# Fitting a helical minibinder to ribosomal protein bL21

How can a small helical protein grip a surface that is partly oily and partly charged? This site on the large ribosomal subunit protein bL21 offers hydrophobic side chains on β-strands, bordered by arginines and polar backbone groups. A binder has to cover the former while accommodating the latter.

Target sequence: MHAIFETGGKQYAAEKGAVLAVEKLPADKGAQVTFDRVLFIRDGDTFHVGRPLLAGASVHGEVLEQFRADKVVAYKKKRRTGYERNRGHRQHLTRVRVTEIRAA

Starting binder sequence: DVRGMSREELYRRFLERLEEYIEEEGIEVELSEEFKRELFRIFLAMIEQHGEEDFDEAFEYFIRTVRVMIEEVAEAQQ

Modelled complex:
């Protein structure tokens, strides 16, 4: 079973056992977290497509760590403006292992 | 209106719109024929499940749902 969910203004694709780095969550290592903004579920040959959200669907996970991302490089190919604007900028992230995907 | 289109016509228009979206967003990606067909199957499922008749509205809902899949393929090709 494969799901797409949204948290922190970003979308993530996951299946059970996947490890994701999501926008910072206020949770300690080992905590259980639930993502209830699910956009899409594939269960074998069956698609459940939200408009935009699937009511009653959820993705469950366990927090593995809180950390900071490496530097983010912006893709700007239209102009050579010199250096990257994200110099020294590191995002706060939460690493989560997906433990369960519940369809509605 | 998607109801008056053959499946072949709908797929051709879908691909044209998908390529336009990718260009507009500046996504550097090459999609395999198999992946394009998978995306189209999702698009059809969205239309069927929600009864959407307007192609442009259907595509807008569809693309919000699957953009991350396209971006993941693009990232893997970098």
């Amino acid at each position: 079973m494969h799901a797409i969910f949204e948290t922190g203004g970003k979308q993530y694709a996951a299946e059970k056992g996947a490890v994701l780095a999501v926008e910072k969550l206020p949770a300690d290592k080992g905590a259980q977290v639930t993502f209830d903004r699910v956009l899409f579920i594939r269960d074998g040959d069956t698609f459940h497509v939200g408009r935009p959200l699937l009511a009653g669907a959820s993705v469950h996970g366990e927090v593995l760590e809180q950390f900071r991302a490496d530097k983010v490089v912006a893709y700007k190919k239209k102009r050579r403006t010199g250096y990257e604007r994200n110099r020294g900028h590191r995002q706060h992230l939460t690493r989560v292992r997906v433990t369960e995907i519940r369809a509605a | 209106d998607v109801r008056g289109m053959s499946r072949e016509e709908l797929y051709r228009r879908f691909l044209e719109r998908l390529e336009e979206y990718i260009e507009e967003e500046g996504i550097e990606v090459e999609l395999s024929e198999e992946f394009k067909r998978e995306l189209f199957r999702i698009f059809l499922a969205m239309i069927e499940q929600h009864g959407e008749e307007d192609f442009d509205e259907a595509f807008e809902y569809f693309i919000r749902t699957v953009r991350v899949m396209i971006e993941e393929v693009a990232e893997a090709q970098q």

All structures and outcomes here are computed, with each edit's effect inferred from a predicted complex and never measured.

Initially, the binder's helix 2 lies against target Phe40, Phe47 and Val49, the following loop meets target Arg51, and helix 3 covers target Ile4, Leu39 and Phe40. Edits always name binder residues, and each design is made from the running best and compared with it.

## Helix 3 and the hydrophobic patch

What does Thr65Ile/Glu72Leu do? Thr65 rests on target Leu39 and Phe40, while Glu72 grazes target Ala13. Predicted binding is essentially unchanged, so the starting design remains the running best. Ile65 packs against Phe40 alone, Leu72 still only grazes Ala13, and binder Glu52 loses its salt bridge to target Arg51. The added hydrocarbon seems to find little to cover.

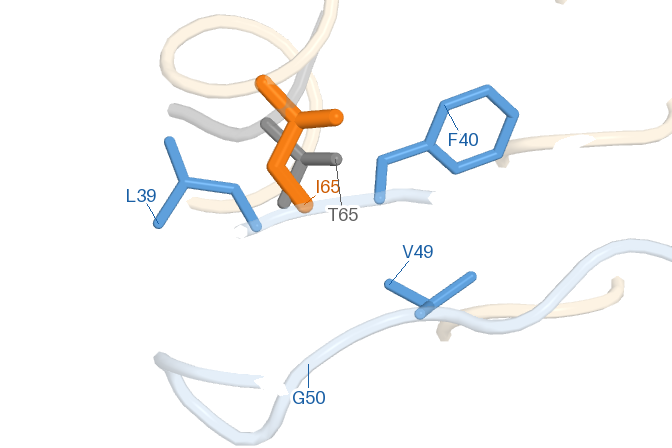
Thr65Ile near target Leu39 and Phe40, with the old side chain gray, the new one orange and target residues blue. These views use one predicted model apiece and draw its polar contacts as dashes; the description keeps to bonds found in a majority of the models.

What about Leu39Lys/Thr65Ile? The binder's Leu39 has no steady target contact, and Thr65 again starts on target Leu39 and Phe40. Predicted binding is much stronger, and this becomes the running best. Ile65 now reaches target Ile4 as well, although binder Arg64 loses a backbone hydrogen bond to target Gln11. Isoleucine plausibly suits this oily patch better than polar threonine. Yet it brought no gain alongside Glu72Leu, so the credit belongs to the pair, even though Lys39 stays off the target.

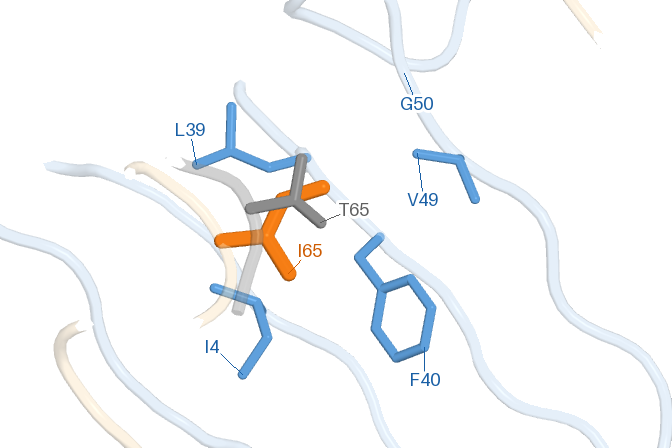
Thr65Ile beside target Ile4, Leu39 and Phe40.

How does Glu28Arg/Ile65Val fare? Glu28 brushes target Lys77, and Ile65 spans target Ile4, Leu39 and Phe40. The prediction is for much weaker binding. Arg28 finds no steady partner, and Val65 no longer reaches Ile4. Valine may be too short, though the charge reversal could also contribute.

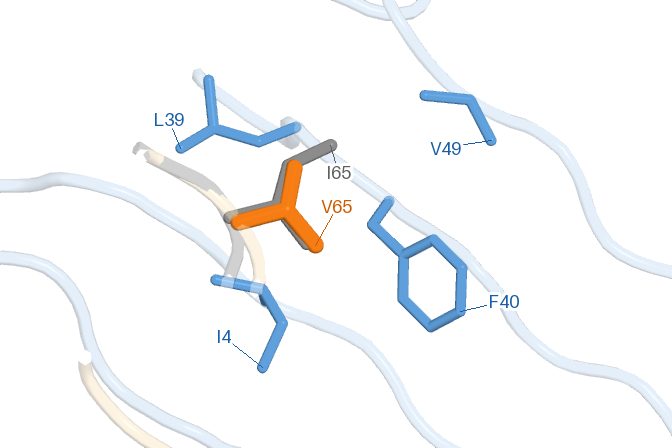
Ile65Val with target Ile4, Leu39 and Phe40.

## The charged rim

What happens with Tyr61Leu? Tyr61 lies against target Arg51 and Pro52. Binding is predicted to be weaker. Leu61 keeps only Pro52, and binder Glu52 loses its bridge to Arg51, although binder His50 gains contacts with target Val49 and Gly50. Tyrosine's flat ring may support the arginine in a way leucine cannot.

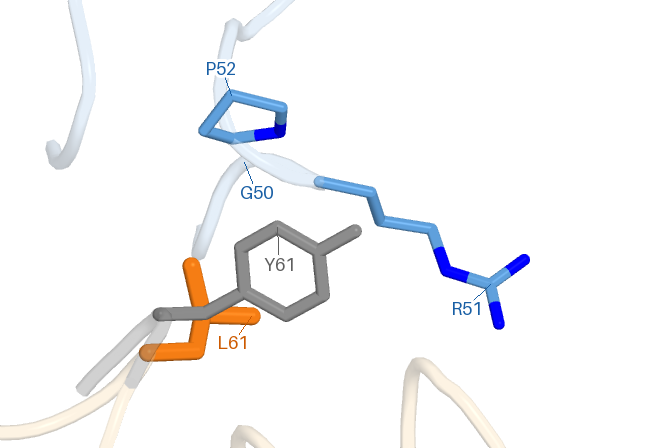
Tyr61Leu next to target Arg51 and Pro52.

Where does Gln49Leu/Arg64Lys lead? Gln49 hydrogen-bonds to the backbone of target Phe47 and Val49. Arg64 forms a salt bridge with target Glu6, close to the like charge of target Arg37. This design has weaker predicted binding. The pose shifts, Leu49 makes a backbone hydrogen bond to target Arg51 instead, and Lys64 only skims target Glu6 and Gln11. Leucine lacks glutamine's amide and lysine is shorter than arginine, so either edit could be responsible.

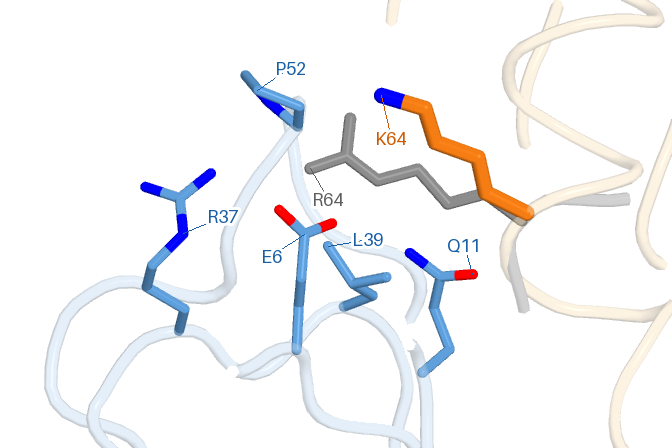
Arg64Lys among target Glu6, Gln11 and Arg37.

And Arg64Ile alone? It replaces the arginine that pairs with target Glu6 and sits near target Arg37. Predicted binding weakens. Ile64 hardly touches target Gln11 and Leu39, and binder Val68 leaves target Ile4. The salt bridge is apparently worth more than relief from the nearby positive charge.

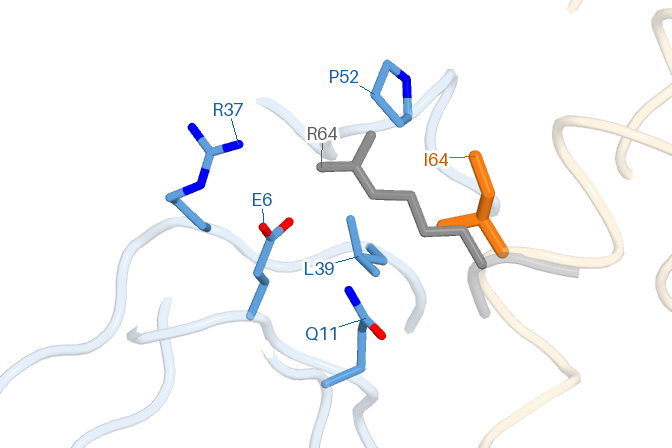
Arg64Ile with target Glu6, Gln11, Arg37 and Leu39.

## Across the face of the strands

What comes of Ile65Phe? Ile65 sits on target Ile4, Leu39 and Phe40. Modelled binding is far weaker. Phe65 keeps all these partners and adds target Val49, so the contacts do not explain the loss. A rigid ring may simply fit this space less well.

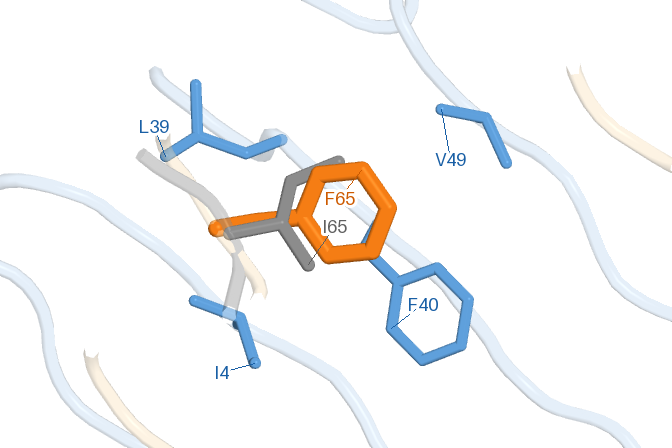
Ile65Phe amid target Ile4, Leu39, Phe40 and Val49.

How about Ile42Met/Arg67Trp? Ile42 nestles against target Phe40 and Phe47, and Arg67 hydrogen-bonds to target Gln11. Much weaker binding is predicted. Met42 keeps both phenylalanines, but Trp67 has no steady contact. Binder Tyr61 also slips off target Arg51 and Pro52, and binder Arg64 loses target Glu6. The disturbance along helix 3 may explain the drop, but neither edit is isolated.

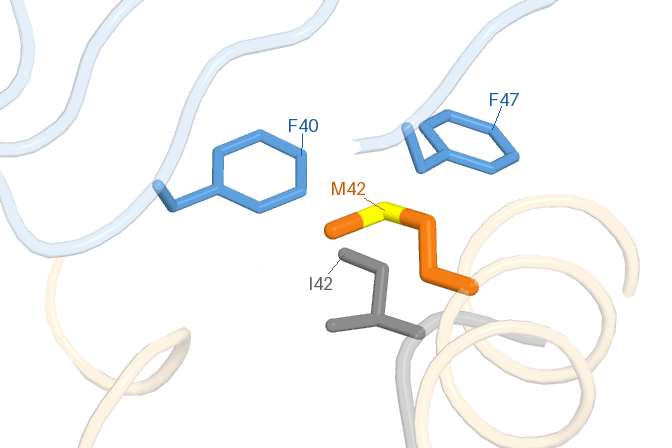
Ile42Met against target Phe40 and Phe47.

What follows from Arg41Glu/His50Ile? Arg41 leans on target Phe47, while His50 hydrogen-bonds to the backbone of target Val49 and lies against target Arg51. Predicted binding becomes much weaker. Glu41 scarcely reaches Phe47, and Ile50 keeps the packing without the hydrogen bond. Binder Glu52 and Tyr61 both lose Arg51. A shorter side chain at 41 and a nonpolar one at 50 may each cost something.

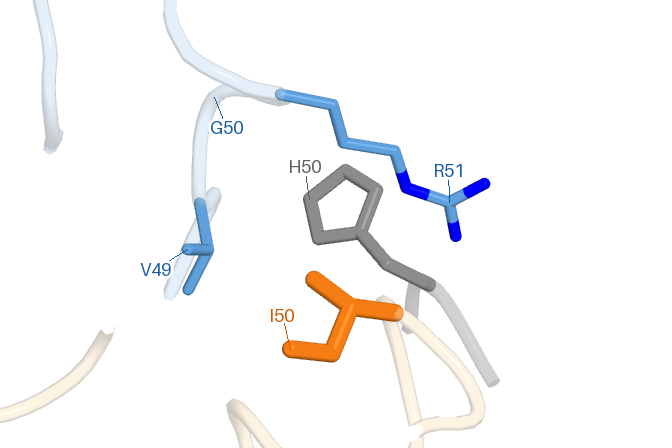
His50Ile beside target Val49, Gly50 and Arg51.

What is the effect of Glu28Ala/Val68Ala? Glu28 grazes target Lys77, and Val68 covers target Ile4 and Gln11. The pair gives weaker predicted binding. Ala28 has no steady contact, and Ala68 retains only Gln11. Uncovering Ile4 is a plausible cause, though the edits are not separated.

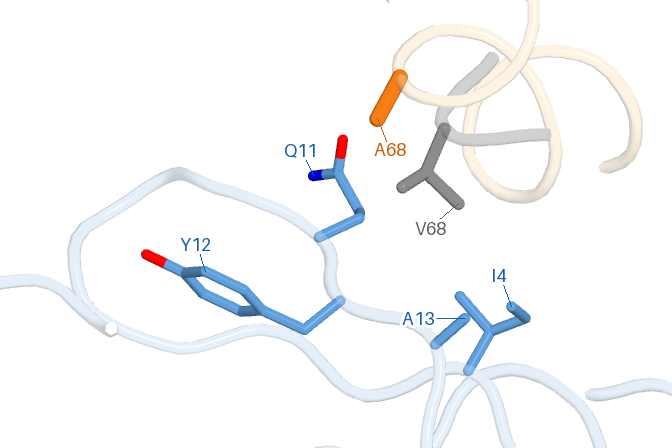
Val68Ala near target Ile4 and Gln11.

How does Arg37Glu/Tyr61Met compare? The binder's Arg37 has no steady target contact, whereas Tyr61 rests on target Arg51 and Pro52. Binding comes out much weaker in the prediction. Glu37 also stays off the target, and Met61 only brushes Arg51. A flexible chain seems a poor substitute for the ring, though the charge reversal may play a part.

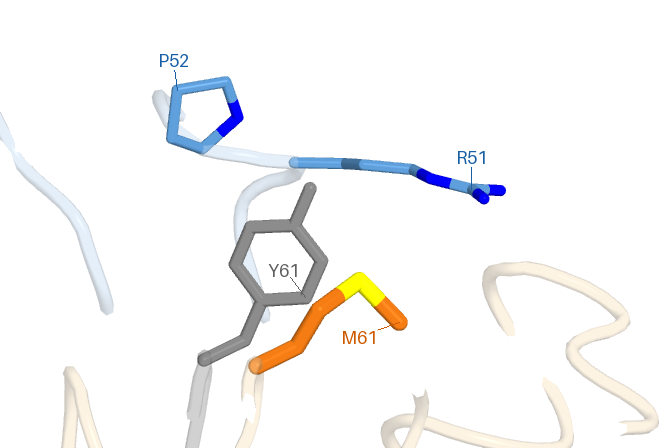
Tyr61Met with target Arg51 and Pro52.

What does Glu38Gln change? Glu38 forms a salt bridge with target Arg42. Predicted binding is far weaker. The model cannot place this binder with confidence, so no new contacts can be described. Glutamine has nearly the same shape, which suggests that the negative charge matters.

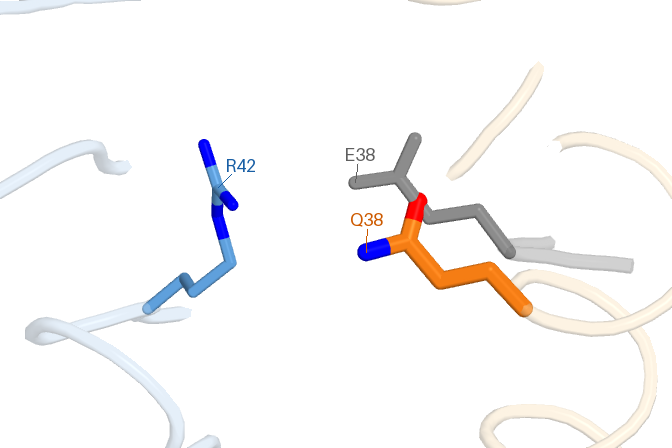
Glu38Gln and target Arg42.

And Tyr61Val? The tyrosine again starts against target Arg51 and Pro52. The result is much weaker predicted binding. Val61 just grazes target Gly50, and binder Glu52 loses its bridge to Arg51. Valine is probably too short to stand in for the ring.

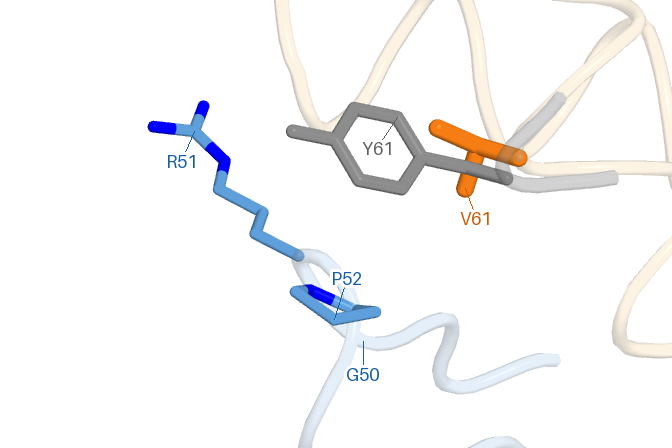
Tyr61Val beside target Gly50, Arg51 and Pro52.

## The binder's loops and nearby helix positions

What happens with Glu28Asn/Gly51Arg? Glu28 lightly touches target Lys77, and Gly51 has no steady target contact. Predicted binding is stronger, making this the running best. Neither new residue holds on to the target, but target Arg51 gains packing from binder Glu52 and a salt bridge from binder Glu57. The effect looks indirect, perhaps through a reshaped loop, and cannot be assigned to one edit.

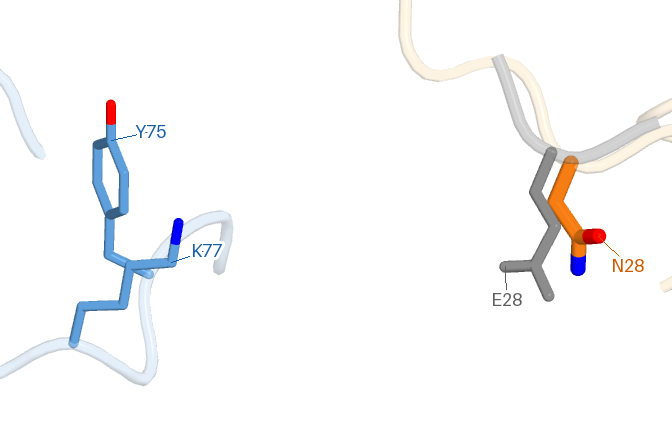
Glu28Asn near target Tyr75 and Lys77.

How does Gln49Trp/Ile65His turn out? Gln49 bonds to the backbone of target Phe47 and Val49, and Ile65 covers target Ile4, Leu39 and Phe40. Binding is predicted to be much weaker, and no reliable pose emerges. Losing the amide's hydrogen bonds and putting a polar ring on the oily patch could each be costly.

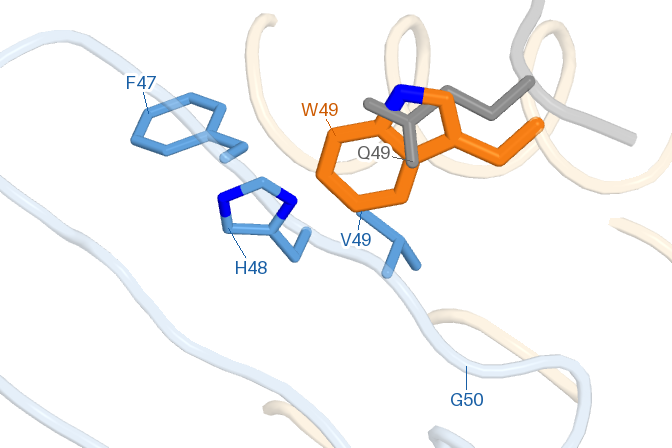
Gln49Trp, laid onto the earlier design's pose, beside target Phe47 and Val49.

What about Glu53Leu? Glu53 sits in the loop without a steady target partner. The edit gives stronger predicted binding and is carried into the running best. Leu53 packs against target Arg51, which loses the Glu52 packing and Glu57 bridge, while binder Ala45, Gln49 and Ile65 all settle onto target Val49. Arginine has a hydrocarbon stem, and covering it may help seat both helices.

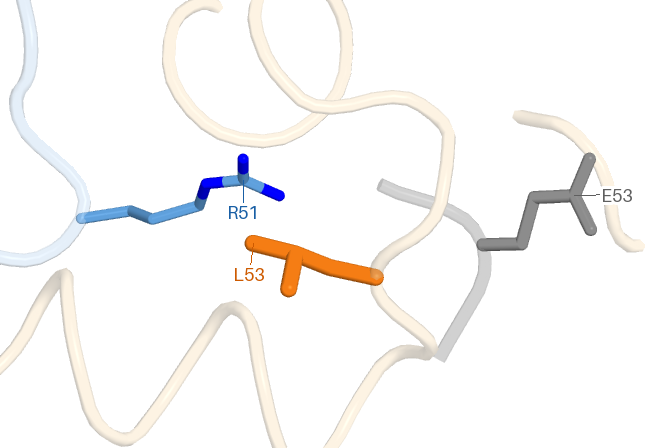
Glu53Leu at target Arg51, with the old binder laid onto the new pose.

What does Tyr61Trp bring? Tyr61 still lies against target Arg51 and Pro52. Predicted binding turns much weaker. Trp61 keeps both partners, but binder Ala45 and Gln49 lose their packing on target Val49, and binder Arg64 leaves Pro52. The larger ring may nudge its neighbours away, suggesting that size matters along with aromatic character.

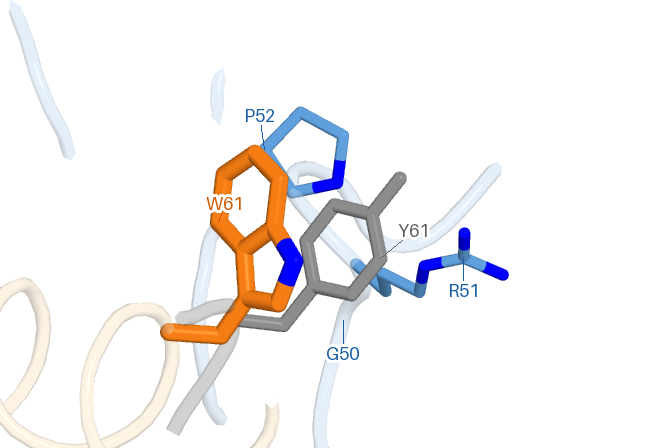
Tyr61Trp against target Arg51 and Pro52.

Where does Glu52Ala/Tyr61Pro leave the design? Glu52 forms a salt bridge with target Arg51, and Tyr61 contacts target Arg51 and Pro52. The model predicts far weaker binding. Neither new residue has a steady target contact, and binder Ala45 loses target Phe47 and Val49. The pair removes two of the arginine's partners, and proline may also distort helix 3.

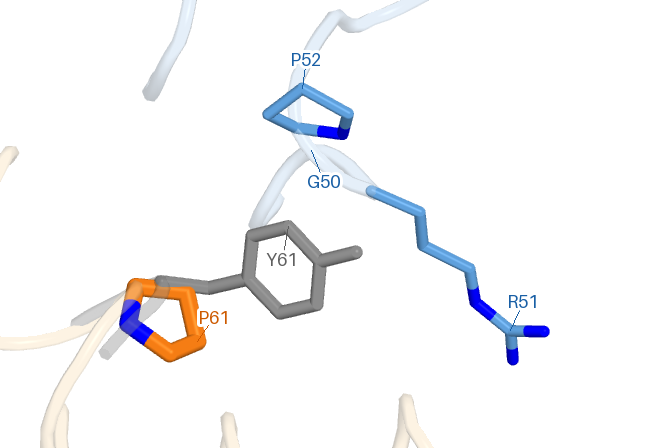
Tyr61Pro near target Gly50, Arg51 and Pro52.

## What this target wants

The best design overall carries Glu28Asn/Leu39Lys/Gly51Arg/Glu53Leu/Thr65Ile. Its interface is confidently modelled, and its predicted binding is much stronger than the starting design's.

Final binder sequence: DVRGMSREELYRRFLERLEEYIEEEGINVELSEEFKREKFRIFLAMIEQHRELDFDEAFEYFIRIVRVMIEEVAEAQQ

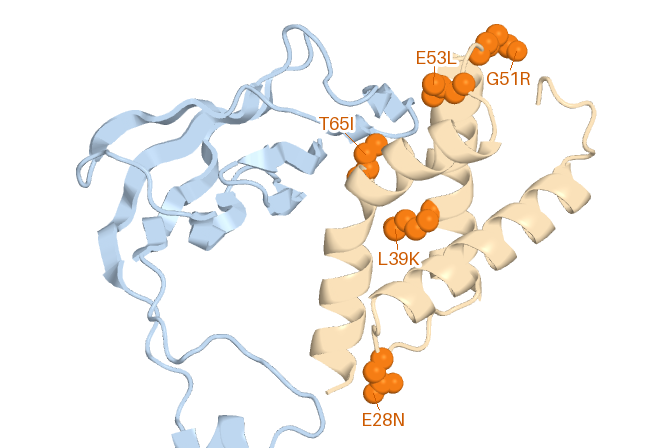
The whole final complex, with the target pale blue, the binder pale orange and side chains that differ from the start as orange spheres.

The predictions favor moderately sized hydrophobic side chains over the target's strands: binder Ile42 on Phe40 and Phe47, Ile65 on Leu39 and Phe40, Val68 and Met69 on Ile4, and Ala45 and Met46 on Val49. Around target Arg51, they favor a tyrosine ring at binder position 61, a leucine at 53 and an acidic partner at 52.

At the edges, they favor binder Arg64 paired with target Glu6, and an acid at binder position 38, although its bridge to target Arg42 is not among the final model's contacts. Binder Gln49 and His50 supply hydrogen bonds to the target's backbone, but the evidence for keeping them, like that for Ile42, Glu52 and Val68, comes from paired edits.

The predictions argue against replacing Tyr61 with either aliphatic residues or tryptophan, placing a ring at 65, shortening the side chains over target Ile4, or removing the charges at 38 and 64.